Our target is an SRPBCC family protein from Actinomycetes, and the stretch shown may be one domain of it.

Target sequence: MPRNEFGCELTVSAPPARAWATLTDVPVLVSWISVLEQAEELAHLERYTAVLLDRLGPFKLRADLAITLSDVRIEEHVTVHAEGEDRQVGSRLVVDATLDLEPTDDGWTTVRVAGVYEVSGKVAAMGGGTINRKAEKIIAEFFSNAGKVLGAA

Binder, the parent sequence we start from: NKKEMIKKVEKIFEKFLEKNPELKKKLKKKGLTNDDKLEIHEEYMDKLIEFIKKETGEKLTDEELIALVKVFDKEFEENQQ

Computed backbone of the complex, before any changes:
Amino acid sequence: MPRNEFGCELTVSAPPARAWATLTDVPVLVSWISVLEQAEELAHLERYTAVLLDRLGPFKLRADLAITLSDVRIEEHVTVHAEGEDRQVGSRLVVDATLDLEPTDDGWTTVRVAGVYEVSGKVAAMGGGTINRKAEKIIAEFFSNAGKVLGAA
Amino acid sequence: NKKEMIKKVEKIFEKFLEKNPELKKKLKKKGLTNDDKLEIHEEYMDKLIEFIKKETGEKLTDEELIALVKVFDKEFEENQQ
């Protein structure tokens, strides 16, 4: 499958309510990812925007991301869809992910994130090398910051 | 055609390496991580584009820029010795 899967399971030293509040605060999450800026909440737990500003090889990319949350189960689950396009370079990004929270016996939380991303259009022609290296760095940055903020156990 | 474009880009890249021995040394280093490869890309891509502009007098098309990235990535895979 030409799918770029990602995921992480992390037990954090925070109860489910606190983990949920942090992990659904999209403006805060955007601050964890260096290539994202200008987060805005348009509708609570439903719609957000952010700006992707990054360099991919010789291309300087700007994409206005539309972020949609759905299938929300408070403190348990949310589905995330994000998409955006850089029309000058002619490239598109789509991300589909789920967040699942499960309480532990110690009163903490196991956080599970699973998702896929797809890069298409002109920059996708560069192939998997540079694109996948960049994506892996961004994903690792997100989970590293999640662990620092929530207290990885 | 595509083959001629790739050969053009490869030849320019070889000249660039000759003028940038520190990059050539980094590319020969074994065990480069993905972070290392990204750092090298970010450090040298602008320099390479400027070099090509001075060498050829031409701005590269998007297709030529894409080929350049592929040539650069190929160096990581073939010449890590």
């Amino acid at each position: 499958m030409p799918r770029n899967e990602f995921g992480c399971e992390l037990t954090v030293s925070a109860p489910p309510a606190r983990a949920w509040a942090t992990l659904t605060d999209v403006p805060v999450l955007v601050s964890w990812i260096s290539v994202l800026e200008q987060a805005e909440e348009l509708a609570h737990l439903e719609r957000y925007t952010a700006v992707l500003l990054d360099r991919l090889g010789p291309f300087k990319l700007r994409a206005d991301l539309a972020i949609t949350l759905s299938d929300v189960r408070i403190e348990e689950h949310v589905t995330v869809h994000a998409e955006g396009e850089d029309r000058q370079v002619g490239s598109r990004l789509v991300v589909d992910a789920t967040l699942d929270l499960e309480p532990t016996d110690d009163g903490w939380t196991t956080v599970r994130v699973a998702g896929v991303y797809e890069v298409s259009g002109k920059v996708a022609a560069m192939g998997g090398g540079t694109i996948n290296r960049k994506a892996e760095k961004i994903i690792a940055e997100f989970f590293s910051n999640a662990g620092k903020v929530l207290g990885a156990a | 055609n595509k083959k001629e474009m790739i050969k053009k880009v490869e030849k320019i890249f070889e000249k660039f390496l000759e003028k940038n021995p520190e990059l050539k040394k980094k590319l020969k280093k074994k065990g480069l991580t993905n972070d290392d490869k990204l750092e090298i890309h970010e450090e040298y891509m602008d320099k390479l584009i400027e070099f090509i502009k001075k060498e050829t007098g031409e701005k590269l098309t998007d297709e030529e820029l894409i080929a350049l990235v592929k040539v650069f990535d190929k160096e990581f895979e073939e010449n890590q010795q």

The structures here are modelled, and whether a mutation strengthens, weakens or preserves binding is likewise a computed call, not a measurement.

The first variant carries two mutations on the binder's third helix, Asn34 to Tyr and Met45 to Tyr. In the parent sequence, Asn34 lies against the target's Arg133 and hydrogen-bonds to its Glu136, while Met45 rests on the target's Pro58. So we are putting two aromatic rings where a small polar side chain and a flexible greasy one used to be. Computed binding goes down, and the parent sequence stays as it was. The model gives no trustworthy placement for this variant, so there are no new contacts to read. One plausible reason is size: tyrosine is much bulkier than asparagine. With both mutations made together, we can't say which one costs more.

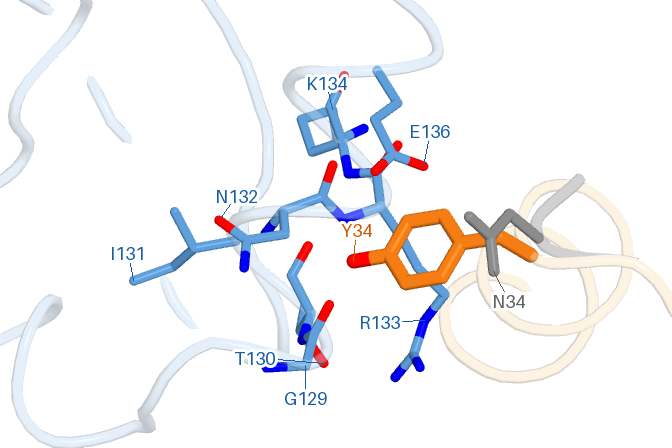
Asn34 to Tyr, with the old side chain in gray, the new one in orange and the target's residues, including Arg133 and Glu136, in blue. Throughout, dashed lines are the polar contacts of just the one model drawn; the description keeps to bonds found in a majority of the models.

Next, a single mutation on the binder's fourth helix: Ile66 to Val. Ile66 sits against the target's Phe59, Ala125 and Met126, a greasy patch, and valine is the same kind of side chain, one carbon shorter. What would you expect? Computed binding holds about level, and the parent sequence is kept. Val66 touches the same three target residues, which fits the result: the hydrophobic character is unchanged and the loss in size is small.

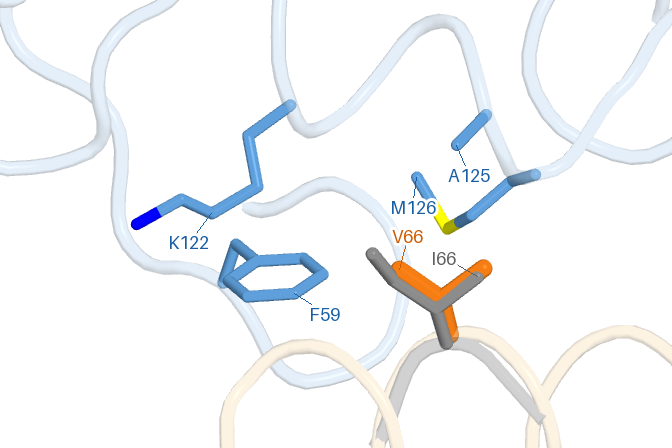
Ile66 to Val, beside the target's Phe59, Lys122, Ala125 and Met126.

We return to Asn34, this time changing it to Gln, together with Leu68 to Met on the fourth helix. Asn34 still has its contact with the target's Arg133 and its hydrogen bond to Glu136; Leu68 has no steady contact with the target at all. This variant is also too close to call, level with its parent in the prediction, so nothing is carried forward. Gln34 stays against Arg133 but now hydrogen-bonds to it, and the bond to Glu136 is gone. The likely reading is that one polar contact has been traded for another. Met68, like the leucine before it, touches nothing on the target.

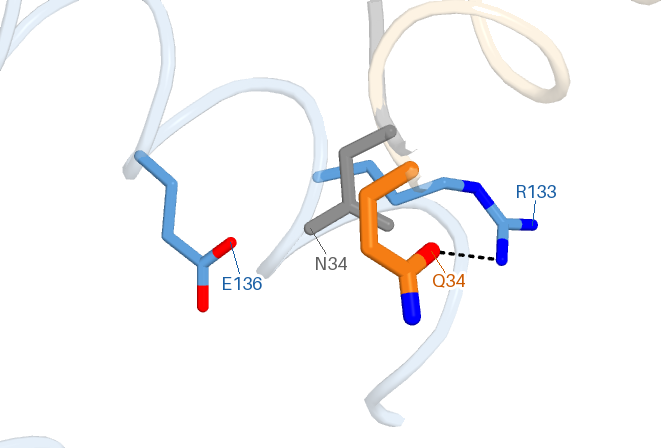
Asn34 to Gln, with the target's Arg133 and Glu136.

Now two of the binder's acids change at once: Asp46 to Gln and Asp73 to Tyr. Asp46, on the third helix, forms a salt bridge with the target's Arg55. Asp73, on the fourth, has a salt bridge with Arg133 and hydrogen bonds to Thr130, both to its side chain and to its backbone. The variant comes out far behind in the prediction, and the parent sequence stands. Again the modelled pose can't be trusted, so we have no new contacts to discuss. The simplest inference is charge: two negative side chains that faced arginines are gone. How the loss divides between them is unknown.

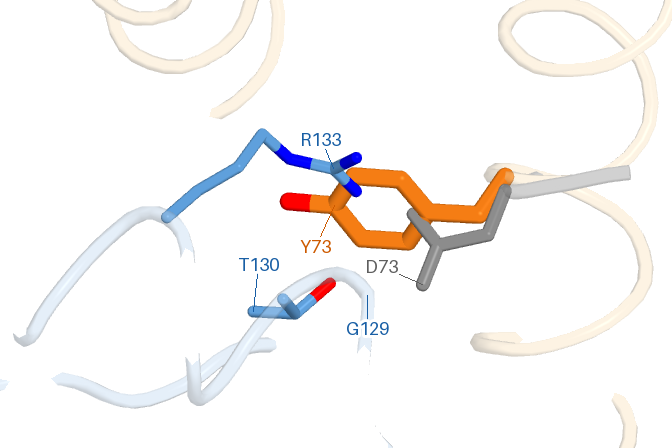
Asp73 to Tyr, near the target's Gly129, Thr130 and Arg133.

Here is a mutation on its own, Val69 to Asn, on the fourth helix. Val69 packs against the target's Pro58 and Met126, so a polar side chain is going into what looks like a greasy spot. Computed binding goes up, and Asn69 joins the parent sequence. The asparagine keeps both of those contacts and adds a hydrogen bond to the target's Thr130, which is probably where the gain comes from. There are shifts nearby too: the binder's His41 now rests on Gly57, and Glu42 touches Arg55 but also comes near Asp54, a like charge.

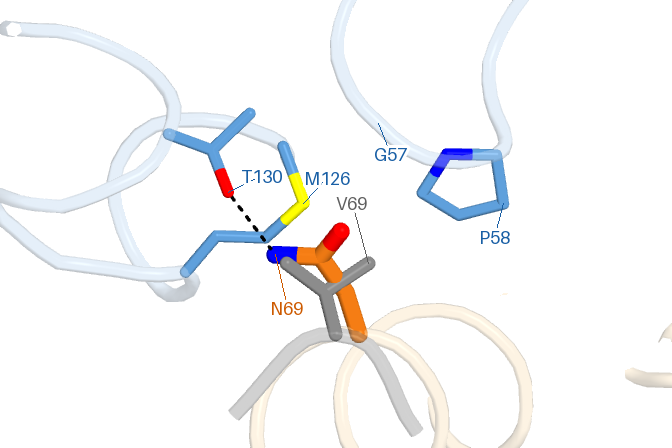
Val69 to Asn, with the target's Gly57, Pro58, Met126 and Thr130.

Back on the third helix, we take Asn34 to Trp and Lys37 to Glu together. Asn34 has its familiar contacts with the target's Arg133 and Glu136. Lys37 also lies against Arg133, positive beside positive, so a glutamate there sounds attractive on paper. In the prediction, though, the variant falls far behind, and neither mutation is kept. No dependable pose comes with it, so we can't see whether Glu37 ever meets the arginine. Tryptophan's bulk in place of a small asparagine may be part of the trouble, but the pair doesn't let us separate the two.

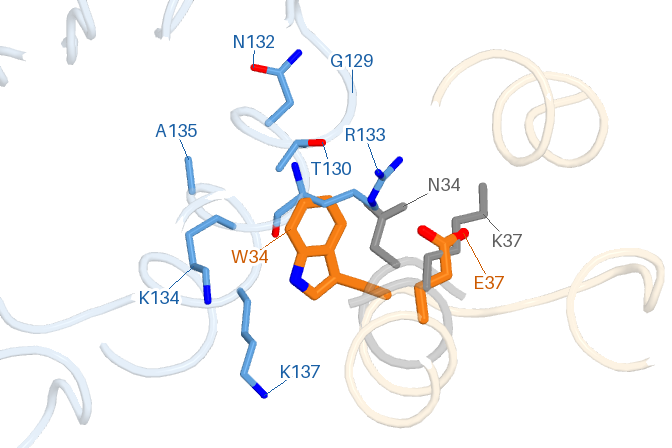
Asn34 to Trp and Lys37 to Glu, near the target's Arg133, Lys134 and Lys137.

The following variant pairs Met45 to Leu with Asn69 to Ala. Met45 sits on the target's Pro58; Asn69 touches Pro58 and Met126 and holds the hydrogen bond to Thr130. Computed binding drops sharply, and the parent sequence is unchanged. Leu45 actually reaches both Gly57 and Pro58, but Ala69 keeps only Met126. Elsewhere, the binder's Ile49 loses Pro58 and Glu42 loses Arg55. Alanine has no polar group to replace the lost hydrogen bond, a likely contributor, though the leucine may share the blame.

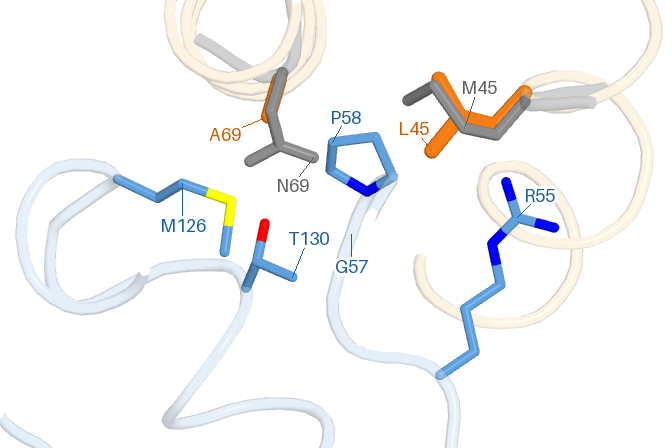
Met45 to Leu and Asn69 to Ala, with the target's Arg55, Pro58, Met126 and Thr130.

Met45 changes again, now to Asp, along with Asp73 to Gln. The methionine still packs on the target's Pro58, and Asp73 still has its salt bridge with Arg133 and its hydrogen bonds to Thr130. This one comes out far behind as well, so both original residues remain. The pose is too uncertain to give new contacts. On chemistry alone, a charged group is a poor match for a proline, and glutamine can't offer Arg133 a negative charge. Either could matter here.

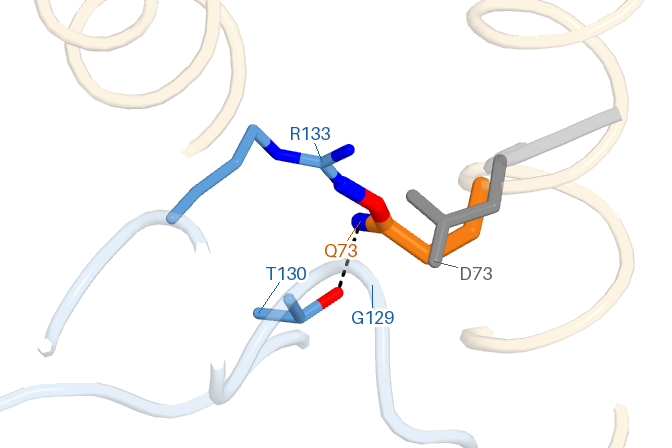
Asp73 to Gln, with the target's Gly129, Thr130 and Arg133.

Let's try Lys37 to Glu once more, this time with Leu38 to His. Lys37 leans on the target's Arg133; its neighbor Leu38 spreads over Arg133, Lys134 and Lys137. Computed binding goes down, and the parent sequence holds. Yet this time we can see the contacts: Glu37 does form a salt bridge with Arg133, His38 touches the same three residues as the leucine, and the binder's Phe76 moves onto Arg133. Nothing in that list accounts for the drop. Perhaps the more polar histidine is a weaker cover than leucine, but that is a guess.

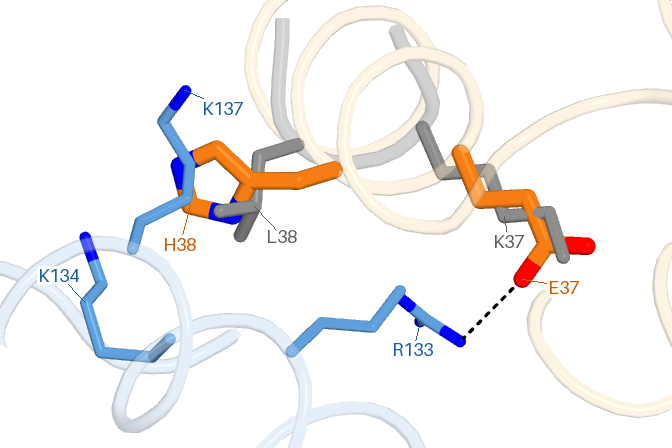
Lys37 to Glu and Leu38 to His, with the target's Arg133, Lys134 and Lys137.

The next pair is His41 to Tyr and Asn69 to Val, the second simply restoring the starting residue. His41 rests on the target's Gly57, and Asn69 has Pro58, Met126 and the hydrogen bond to Thr130. The variant lands far behind in the prediction, and the parent sequence keeps both residues. Val69 still packs on Pro58 and Met126 but has no hydrogen bond to give, while Tyr41 only grazes Thr130. The binder's Glu42 also loses its salt bridge with Lys134. The missing polar contacts probably hurt, with the tyrosine's share unresolved.

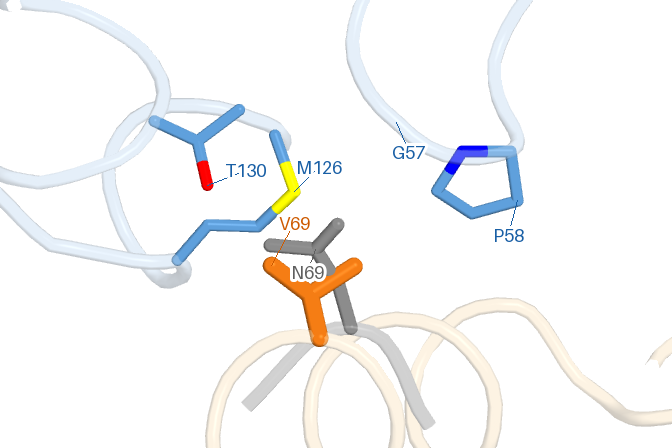
Asn69 to Val, with the target's Gly57, Pro58, Met126 and Thr130.

Staying on this face of the third helix, we change Lys37 to Ala and His41 to Gln. Lys37 lies against the target's Arg133, and His41 against Gly57. Computed binding goes up, and both mutations enter the parent sequence. Ala37 still touches Arg133, now without a like charge beside it, and Gln41 hydrogen-bonds to Thr130. Met45 gains Gly57 and Asp73 gains Gly129, while Glu42 gives up its salt bridge with Lys134. Relief of the charge clash and the new hydrogen bond are both reasonable explanations, and the pair can't tell us which counts.

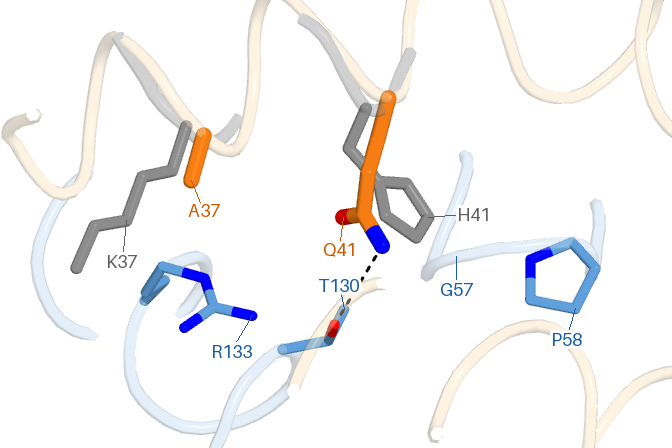
Lys37 to Ala and His41 to Gln, with the target's Gly57, Pro58, Thr130 and Arg133.

Now Ala37 to Thr is combined with Ile66 to Phe. Ala37 touches the target's Arg133; Ile66 sits among Phe59, Ala125 and Met126. The prediction puts this variant far behind, and the parent sequence stays put. Curiously, Phe66 touches more than isoleucine did, adding Lys122 and Val123, and Thr37 keeps Arg133. But other binder residues let go: Met45 loses Gly57, Ile49 loses Pro58, and Asp62 no longer packs on Lys122. The larger ring may be crowding its neighbors out, though threonine's part isn't isolated.

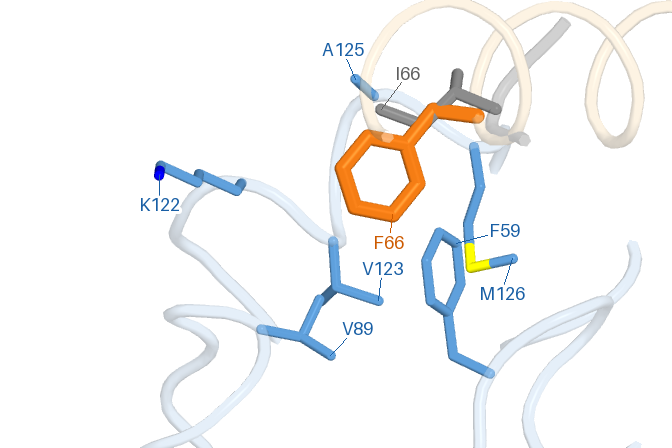
Ile66 to Phe, with the target's Phe59, Lys122, Val123, Ala125 and Met126.

Two polar residues are next: Gln41 to Met and Asp62 to Lys. Gln41 hydrogen-bonds to the target's Thr130, and Asp62, at the start of the fourth helix, packs on Phe59 and Lys122 and forms a salt bridge with that lysine. Computed binding goes down, and neither is carried forward. Met41 merely brushes Gly57, Thr130 and Arg133. Lys62 finds a hydrogen bond to the backbone of Gln88 and a contact with Val89, but it now sets a positive charge against Lys122, which likely works against it.

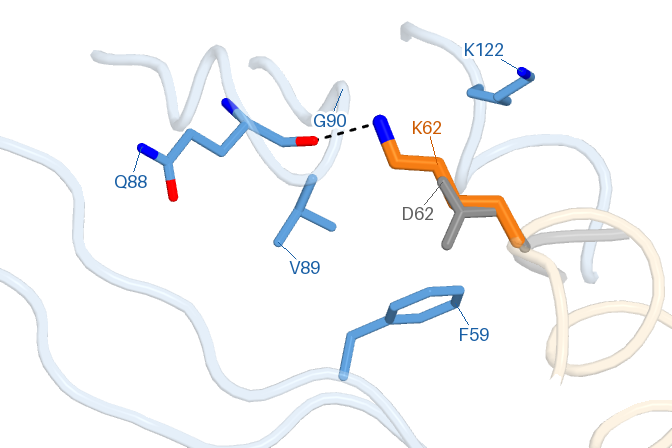
Asp62 to Lys, with the target's Phe59, Gln88, Val89 and Lys122.

This pair looks gentle: Leu38 to Met and Ile66 to Leu, greasy for greasy both times. Leu38 covers the target's Arg133, Lys134 and Lys137; Ile66 covers Phe59, Ala125 and Met126. Computed binding nevertheless falls a long way, and the parent sequence remains. Each new side chain touches the same target residues as the old one, and the binder's Glu42 even regains its salt bridge with Lys134. The contacts simply don't explain this result.

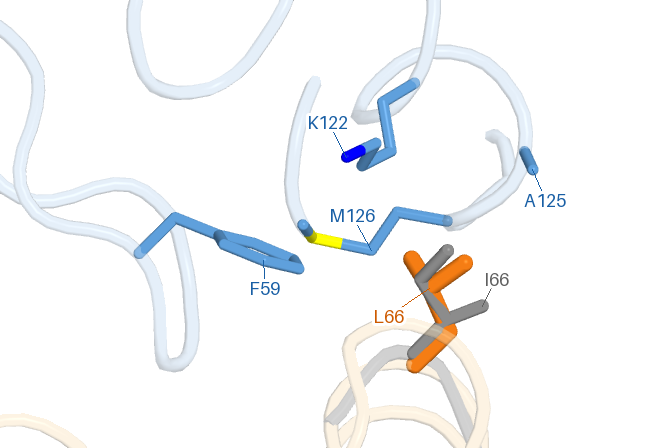
Ile66 to Leu, with the target's Phe59, Lys122, Ala125 and Met126.

With so many basic residues on the target here, consider Leu38 to Glu, alongside Asp35 to Tyr. Leu38 packs on Arg133, Lys134 and Lys137, and Asp35 only skims Lys137. The variant comes out far behind in the prediction, so both parent residues stay. Glu38 keeps all three contacts and gains a salt bridge with Lys134, Tyr35 packs on Lys137, and Gln41 hydrogen-bonds to Arg133. Against that, Ala37 loses Arg133 and Asp73 loses Gly129. Possibly the added charge pairing doesn't repay the loss of a greasy side chain, but two mutations are in play.

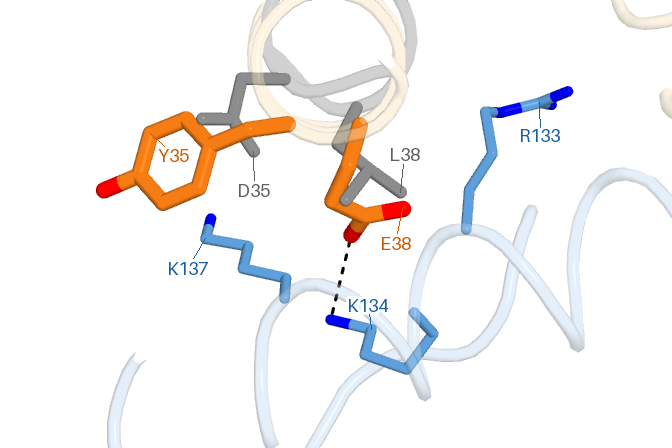
Asp35 to Tyr and Leu38 to Glu, with the target's Arg133, Lys134 and Lys137.

The same two positions, with different chemistry: Asp35 to Glu and Leu38 to Tyr. The old contacts are as we just described, a light touch on the target's Lys137 from Asp35 and broad packing from Leu38. Computed binding goes down, and the parent sequence is retained. Glu35 does reach a salt bridge with Lys137, and Tyr38 hydrogen-bonds to Lys134 while packing on it and Lys137. However, Tyr38 no longer covers Arg133, which may be what costs us.

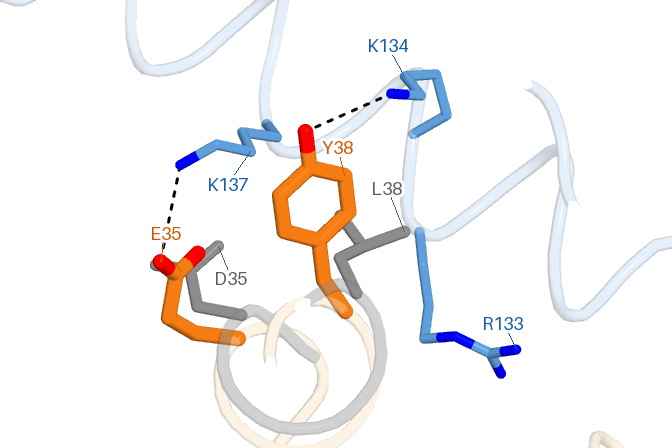
Asp35 to Glu and Leu38 to Tyr, with the target's Arg133, Lys134 and Lys137.

Finally in this series, we look away from the contact surface: Leu48 to Ile on the third helix and Glu58 to Arg in a loop. Neither old residue has a steady contact with the target. The variant comes out ahead in the prediction, and both mutations are carried forward. Ile48 and Arg58 don't touch the target either. What changes is elsewhere in the binder: Ile66 now packs on Lys122, and Glu77 forms a salt bridge with Arg133. Those may help, but how the two mutations would bring them about isn't something the contacts show.

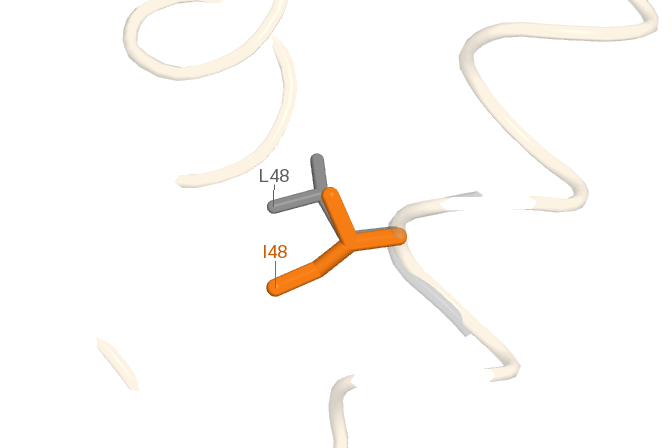
Leu48 to Ile, with no target residue close enough to be drawn.

That variant is the overall best. It differs from the start by Lys37 to Ala, His41 to Gln, Leu48 to Ile, Glu58 to Arg and Val69 to Asn, and its predicted binding is far better than the starting design's.

Final binder sequence: NKKEMIKKVEKIFEKFLEKNPELKKKLKKKGLTNDDALEIQEEYMDKIIEFIKKETGRKLTDEELIALNKVFDKEFEENQQ

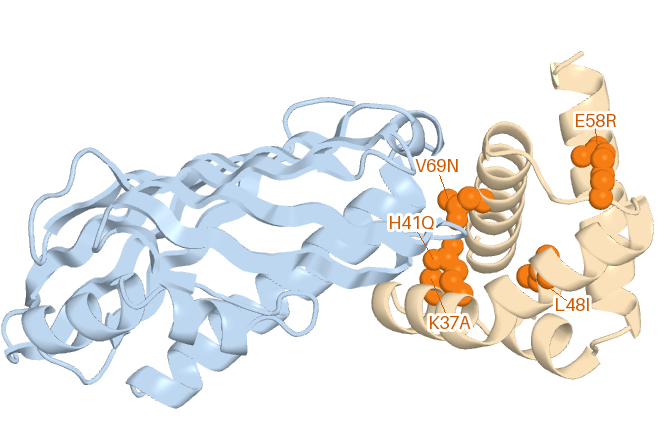
The whole final complex, with the target in pale blue, the binder in pale orange and the side chains that differ from the start as orange spheres.

So what does this target want from a binder? The predictions favor greasy side chains over its Pro58, Phe59 and Met126: Met45, Ile49, Leu65 and Ile66 on the binder. At 66, valine does equally well, while the variants with phenylalanine or leucine there fall far behind, each with a second mutation. Leu38 is best left alone; every variant that replaces it loses, always in company.

Around the target's Thr130, the predictions favor small polar groups. Asn69 is the clearest case, since it was tested by itself; Gln41 fits the same pattern but arrived with Ala37. Asn34 tolerates glutamine, and both variants with a large aromatic there do worse.

The target's basic residues call for acids in the right places: Asp46 for Arg55 and Lys60, Asp62 for Lys122, Asp73 and Glu77 for Arg133. Losing Asp46, Asp62 or Asp73 goes with a predicted drop each time, though never in isolation. But an extra acid is no guarantee: the variants with glutamate at 37 or 38 gain no ground, even where a salt bridge forms. At 37, small and neutral alanine looks the better choice. And keep an open mind about positions that never touch the target, because the mutations at 48 and 58 together are predicted to help for reasons we can't yet see.